The target was a bacterial 3-keto-disaccharide hydrolase domain-containing protein, or possibly a single domain of it.

Target sequence: MAGMHKQGQSDWSIANEVLTGKGVDGVAVTRAEFSSPFELQVWVKTIVNGNGGVLFNGGPGRVEIQCFNAPDSTNPTGSFYGITPAERVLSRDQEWFLLQIFNRGSSAEVLVNGEEVSRARNLKPPYRGSIGFQHHTPGGSIQYRAARLREIE

Starting binder, a helical minibinder of 92 residues: LEELKKKVEESKRLPIKERLGYLGREMLKIIRESKSKEEAVEKMKKIGERFIPNEKNREIMLKEVKHYLKKGDKNKAALAVAGNIILDELEQ

Modelled complex:
């Protein structure tokens, strides 16, 4: 059973198996680390223009998959933040969506509601780290549920 | 305060994005008209007591307001109040 701890000042709670982030910026981080290759899926809901994301790998190789459904975002849900934006917008604020991340090491692919929206190549090492669930919105919230990770090999 | 109550009620017809903007601008006016950060926080506390019934959500809202005002970010402080009003309503 992998425990979690928080980074930053955000408020995290669990009710009905839903992890909810509120308040000031922060990340709920797994204590366990996971090496590529792996598959990660999680149901996400952004609330009141919630902004957050899923973080994987570590150190200089840390990657953030954006969860943000505000109109006209340059890094909409499914983007590799600071690397490559999602090519399609397939999720909406206030609605649950399925995020899937296929981490292959130096490359990865992201699906939203079963459809690929982005992929990145030439990701920097190391390809191992904790999983983070981010909250980053004044007055907004983000929810995560049913996170599952399957290491391959 | 009764005028704000009317505005909060009327804003419920708006989509969340527009509502957030509308209420955010109203909170920003109140913050900017305040004579000090302490006065702004006290006004936001009273607004929370009126419009954010859940005590934990009020505490979170005030923590955000204090955090952003300390950084000089009145806009984010205003959004923190407006967003938490909407968030609390959605949770009810």
């Amino acid at each position: 059973m992998a425990g979690m701890h928080k980074q930053g000042q955000s408020d995290w709670s669990i009710a009905n198996e839903v992890l909810t982030g509120k308040g000031v910026d922060g990340v709920a981080v797994t204590r366990a680390e996971f090496s590529s290759p792996f598959e990660l899926q999680v149901w996400v809901k952004t609330i009141v223009n919630g902004n957050g994301g899923v973080l994987f790998n570590g150190g200089p190789g840390r990657v953030e998959i954006q969860c943000f459904n505000a109109p006209d975002s340059t890094n909409p849900t499914g983007s590799f933040y600071g690397i490559t934006p999602a090519e399609r917008v397939l999720s909406r604020d206030q609605e649950w969506f399925l995020l899937q991340i296929f981490n292959r090491g130096s490359s990865a692919e992201v699906l939203v509601n079963g459809e690929e929206v982005s992929r990145a190549r030439n990701l920097k090492p190391p390809y191992r780290g904790s999983i983070g669930f981010q909250h980053h919105t004044p007055g907004g919230s983000i929810q995560y549920r049913a996170a599952r990770l399957r290491e391959i090999e | 305060l009764e005028e704000l109550k009317k505005k909060v009620e009327e804003s419920k017809r708006l989509p969340i994005k527009e509502r957030l903007g509308y209420l955010g601008r109203e909170m920003l006016k109140i913050i900017r008209e305040s004579k000090s950060k302490e006065e702004a926080v006290e006004k936001m506390k009273k607004i929370g007591e009126r419009f954010i019934p859940n005590e934990k959500n009020r505490e979170i809202m005030l923590k955000e307001v204090k955090h952003y005002l300390k950084k000089g970010d009145k806009n984010k402080a205003a959004l923190a109040v407006a967003g938490n009003i909407i968030l609390d309503e959605l949770e009810q």

The site consisted largely of target loops, including G23 to D25, V48 to G50, F68 to P71 and T137 to G139, together with strand residues such as D11, K22 and S141. The binder faced it with helices 2, 4 and 5. All structures and binding outcomes described here were computed, and none was measured. Each design made one swap in the template, the best design up to that point, initially the starting binder.

## Design 1: I60D

Predicted affinity after I60D stood far below that of the template. In helix 4, I60 had rested against target D11 and K22, whereas the aspartate variant could not be placed on the target with confidence. The swap probably removed a useful nonpolar surface and brought a negative charge close to target D11.

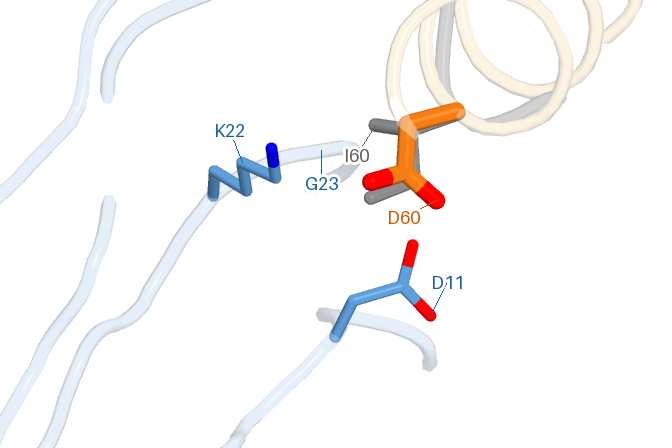
I60D near target D11, K22 and G23, with the old side chain in gray, the new one in orange and target residues in blue. Only one of the repeated predictions is pictured each time, with dashes for its possible hydrogen bonds; the text goes by what most predictions agree on, which may be fewer bonds.

## Design 2: E91Q

When E91Q was introduced, predicted binding declined. In helix 5, E91 had formed a salt bridge with target K22, which the similarly sized but neutral glutamine only grazed. Binder L87 also exchanged its contact with K22 for one with target G140. The charge at position 91 therefore appeared to matter.

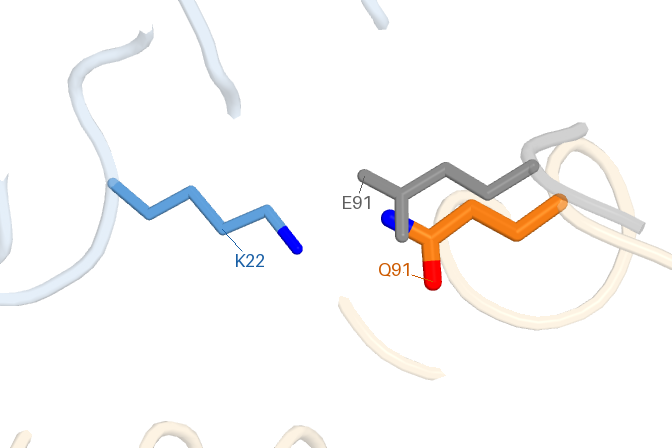
E91Q with target K22.

## Design 3: E91I

In silico, E91I lowered affinity for the target. Isoleucine made no lasting contact in place of the salt bridge, and binder L87 again lost target K22, although binder E64 gained target V24. A nonpolar side chain seemed no better than an amide at replacing the acid.

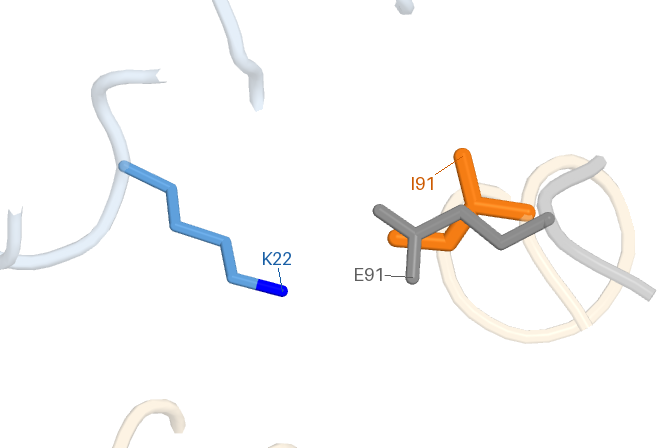
E91I with target K22.

## Design 4: N57W

The complex bearing N57W was predicted to be looser than that of the template. In helix 4, N57 had hydrogen-bonded to target K22. The variant adopted a different pose, with the tryptophan against target E17, A146 and R148. The large ring probably could not be accommodated where the small amide had met the lysine.

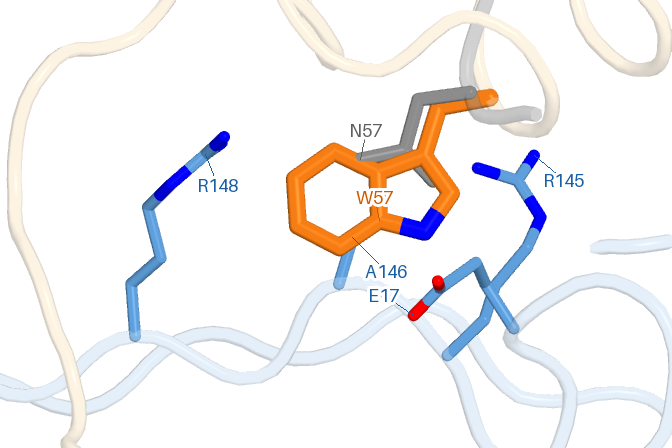
N57W with target E17, R145, A146 and R148, the old binder superimposed on the new pose.

## Design 5: E64D

Computed affinity after E64D fell below that of the template. From helix 4, E64 had touched target G23 and hydrogen-bonded to the backbone of target G139. Aspartate kept the G23 contact but lay against target V24 and bonded to its backbone instead. With the charge unchanged, the loss suggested that glutamate's extra methylene was needed to reach G139.

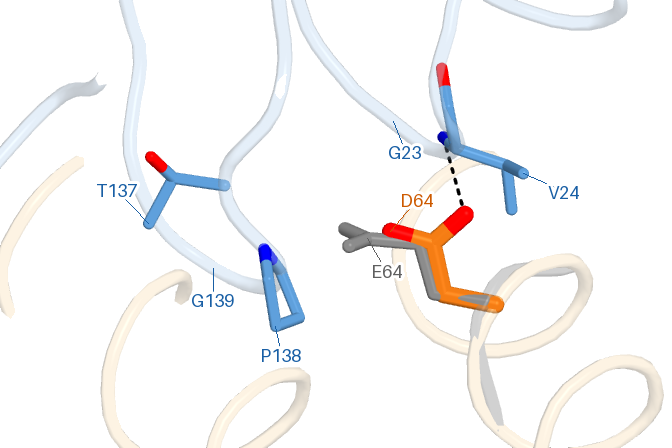
E64D among target G23, V24 and T137 to G139.

## Design 6: E91R

With E91R in the template, predicted binding declined steeply, and no reliable binding arrangement emerged. The swap replaced the acidic partner of target K22 with a positive side chain, plausibly turning attraction into repulsion.

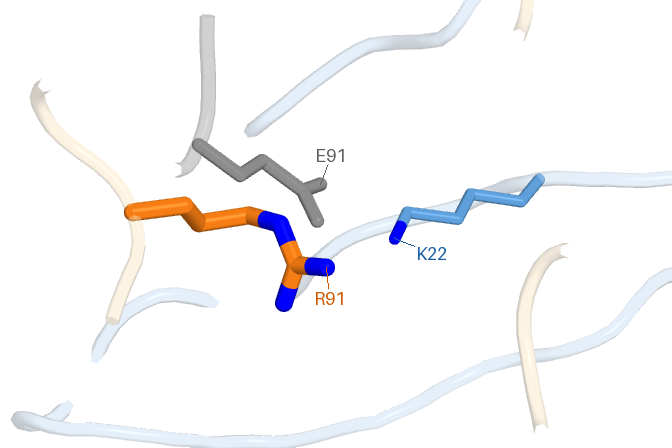
E91R with target K22, the variant superimposed on the earlier design's pose.

## Design 7: I86V

In silico, I86V left affinity about the same. Both side chains at this helix 5 position lay against target V48, and binder L79 gained a contact with target P138. This hydrophobic contact appeared to tolerate the loss of one carbon, but with no clear advantage the template kept I86.

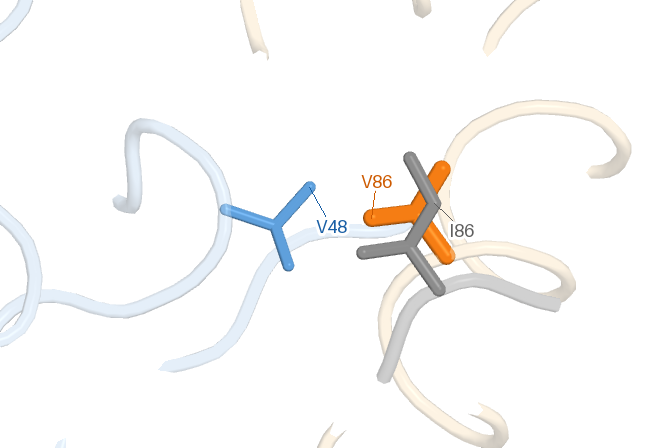
I86V with target V48.

## Design 8: K76L

The modelled complex with K76L was likely looser than the template's. In helix 5, lysine and leucine each contacted target P138, which binder E64 now touched as well. A nonpolar residue would ordinarily suit a proline ring, and the contacts did not explain the decline.

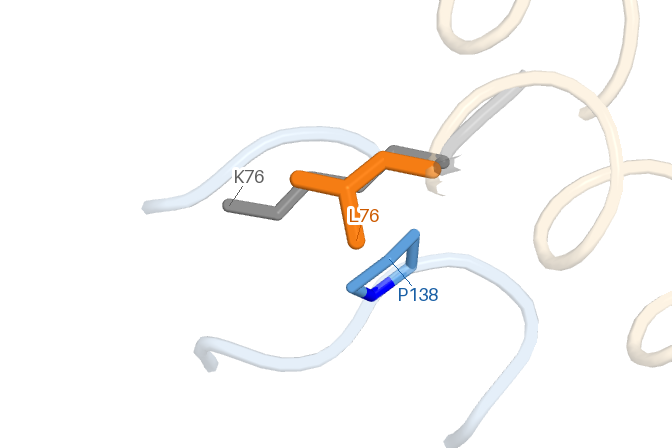
K76L with target P138.

## Design 9: E91Y

Predicted affinity after E91Y stood far below that of the template. Tyrosine found no stable partner on the target, and the pose shifted, separating binder I16 from target Q94 and binder L87 from target K22. As with the other swaps here, loss of the salt bridge was the likely cause, perhaps compounded by the ring's bulk.

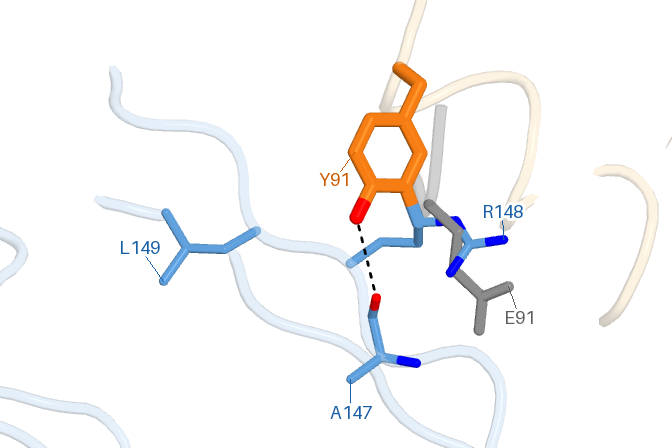
E91Y with target A147, R148 and L149, the old binder superimposed on the new pose.

## Design 10: K17R

When K17R was introduced, predicted binding improved. In helix 2, K17 had contacted only target P71. Arginine kept that contact, extended it to target A70 and hydrogen-bonded to target N49. Its broad guanidinium group, with several hydrogen-bond donors, probably bridged the two loops better than a lysine amine could. This design became the template.

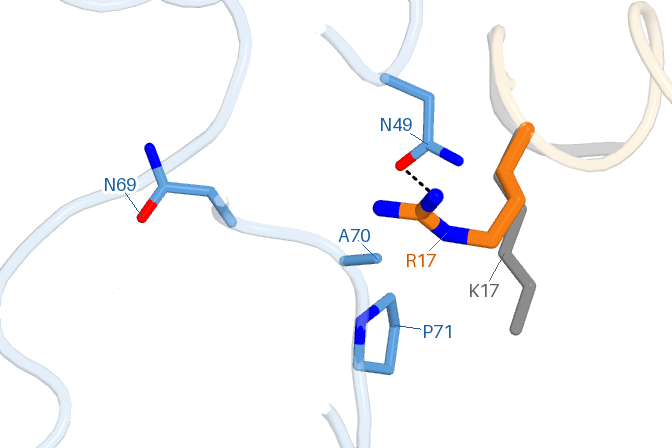
K17R among target N49, N69, A70 and P71.

## Design 11: K63V

In silico, K63V raised affinity for the target. In helix 4, K63 had formed a salt bridge with target D11 and a hydrogen bond to the backbone of target Q9. Valine gave up both and only brushed target V24, so the contacts did not account for the gain. Possibly the lysine's bonds had not repaid the cost of immobilizing and desolvating it. V63 joined R17 in the template.

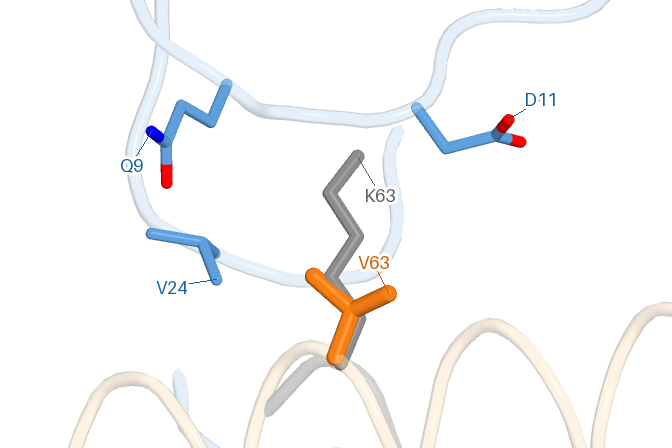
K63V near target Q9, D11 and V24.

## Design 12: H67Q

The complex bearing H67Q was predicted to be looser than that of the template. Histidine and glutamine both met target V24 from helix 4. The flat imidazole ring may have covered the valine better than a flexible amide, although no change of partner marked the difference.

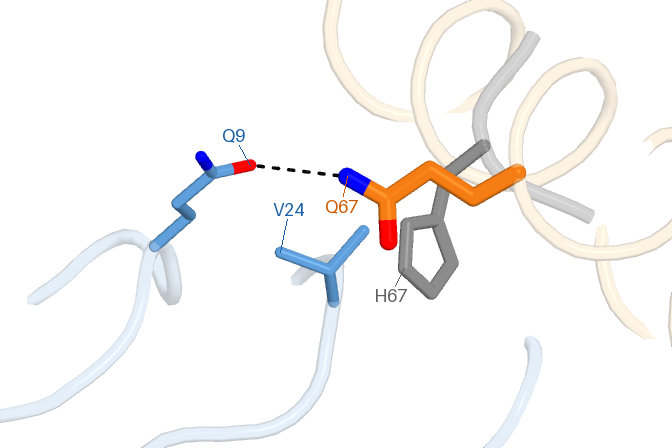
H67Q near target Q9 and V24.

## Design 13: K76M

Computed affinity after K76M was far below that of the template. As with leucine, the contact with target P138 persisted and binder E64 gained one with the same proline. The contacts again offered no explanation, but the decline with both nonpolar replacements suggested a role for the lysine's charged tip.

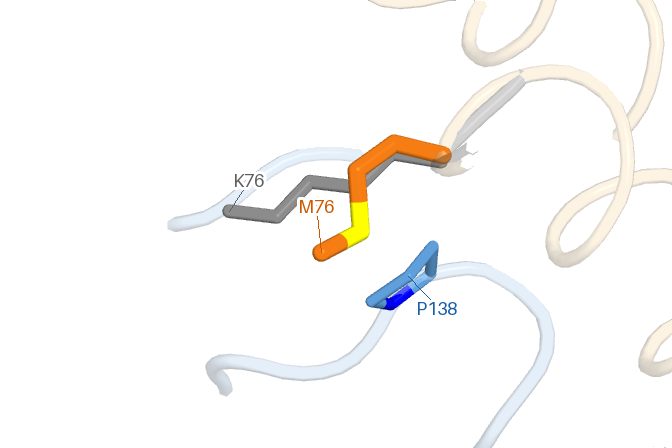
K76M with target P138.

## Design 14: Y68W

On introducing Y68W, predicted binding dropped sharply. In helix 4, Y68 had rested against target P138, a favorable pairing of an aromatic ring with proline. Tryptophan made only glancing contact with P138 and target D25, suggesting that the larger ring could not settle into the same place.

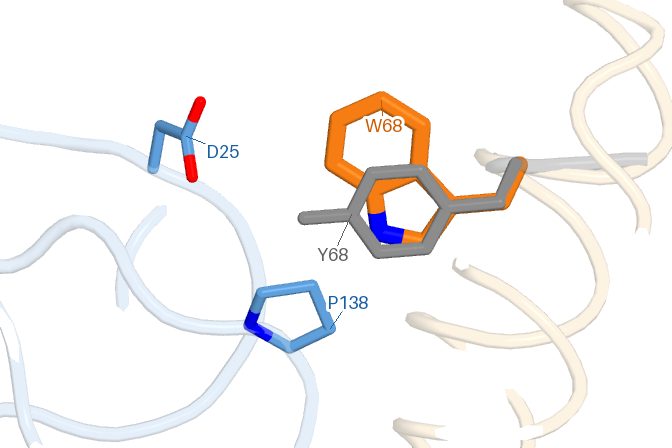
Y68W near target D25 and P138.

## Design 15: Q92R

In silico, Q92R increased affinity. Neither glutamine nor arginine at the binder's C-terminal loop position made a persistent target contact, and binder R17 lost its contact with target P71. The gain was thus unexplained by the contacts, though an indirect effect on charge or on the end of helix 5 was possible. R92 was carried forward with R17 and V63.

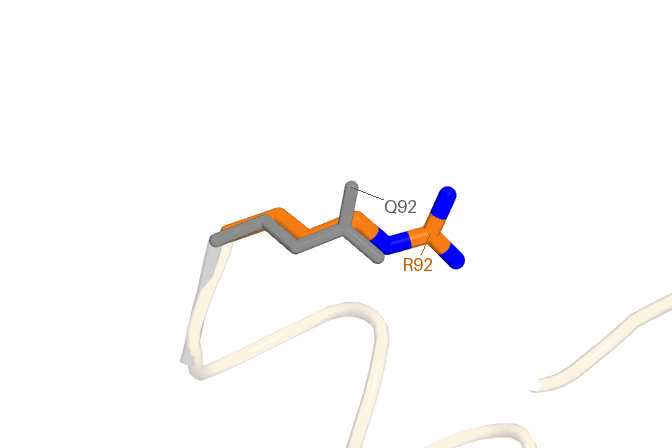
Q92R, with no target residue close enough to be drawn.

## Design 16: R17Q

The modelled complex with R17Q was likely looser than the template's. In this template, R17 hydrogen-bonded to target N49 and the backbone of target V48, touched target A70 and formed a salt bridge with target D93. Glutamine retained only the N49 bond and touched target P71, while binder L87 traded target G140 for K22. Since lysine had also fared worse than arginine, the position seemed to reward the combination of charge, reach and multiple donors.

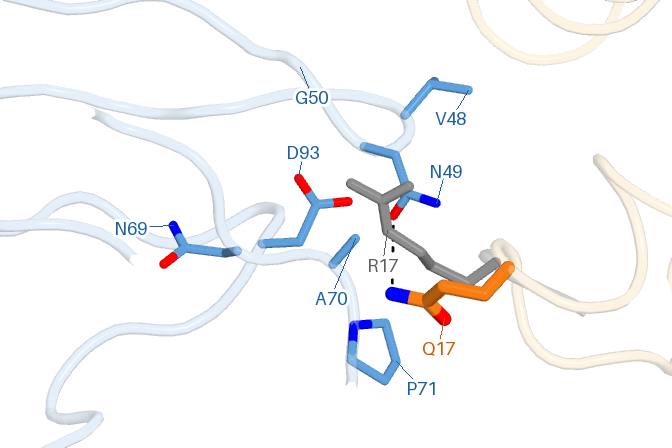
R17Q among target V48 to G50, N69 to P71 and D93.

## Design 17: E64Y

Predicted affinity after E64Y stood far below that of the template. E64 had contacted target G23 and T137 and bonded to the backbone of target G139. Tyrosine lay against target G23, V24, T137 and P138 and bonded to the backbones of G23 and V24, but, like aspartate, lost the G139 bond. Binder K56 and I60 gained contacts with target D11 and G23, respectively, while binder R17 lost its hold on target V48, N49 and A70. The bulky ring apparently gained local contacts at the expense of those made by helix 2.

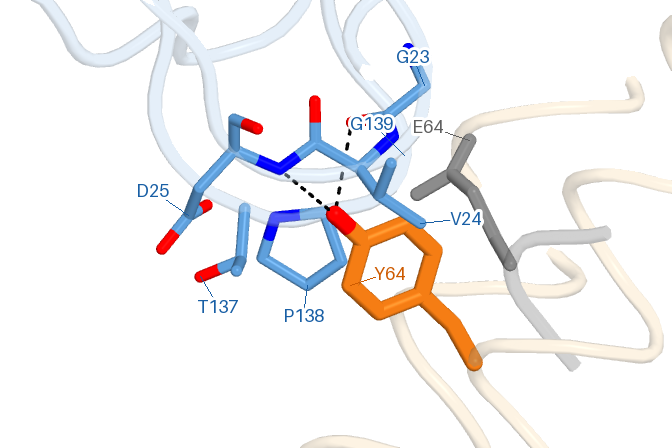
E64Y among target G23 to D25 and T137 to G139.

## What the predictions favored

The best design overall was K17R/K63V/Q92R. It was predicted to bind far better than the starting binder, and its interface was modelled with confidence.

Final sequence: LEELKKKVEESKRLPIRERLGYLGREMLKIIRESKSKEEAVEKMKKIGERFIPNEKNREIMLVEVKHYLKKGDKNKAALAVAGNIILDELER

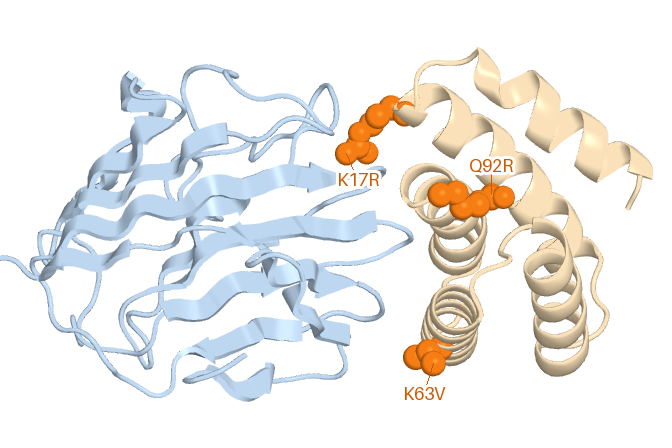
The final complex, with the target in pale blue, the binder in pale orange and the side chains that differ from the start as orange spheres.

Around target K22 and D11, the predictions favored an acid at binder position 91, a small hydrogen-bonding residue at 57 and a nonpolar one at 60, with binder K56 pairing with D11 in the final model. Along the target loops bearing V24 and P138, they favored a full-length glutamate at 64 to reach the G139 backbone, histidine at 67, lysine at 76 and tyrosine at 68, which in the final model also hydrogen-bonded to target T137.

Target V48 was covered by the binder's aliphatic I16, L20, I86 and L87, of which only position 86 was varied and accepted valine. Beside this patch, arginine was preferred at binder position 17, where it linked target V48, N49, A70 and D93. Valine at 63 and arginine at 92 were also favored, for reasons the contacts did not reveal.

The predictions argued against removing or reversing the binder's charge at 91, placing an acid at 60, shortening 64, replacing the ring at 67 with an amide, making 76 nonpolar, or introducing larger aromatic side chains at 57, 64 or 68.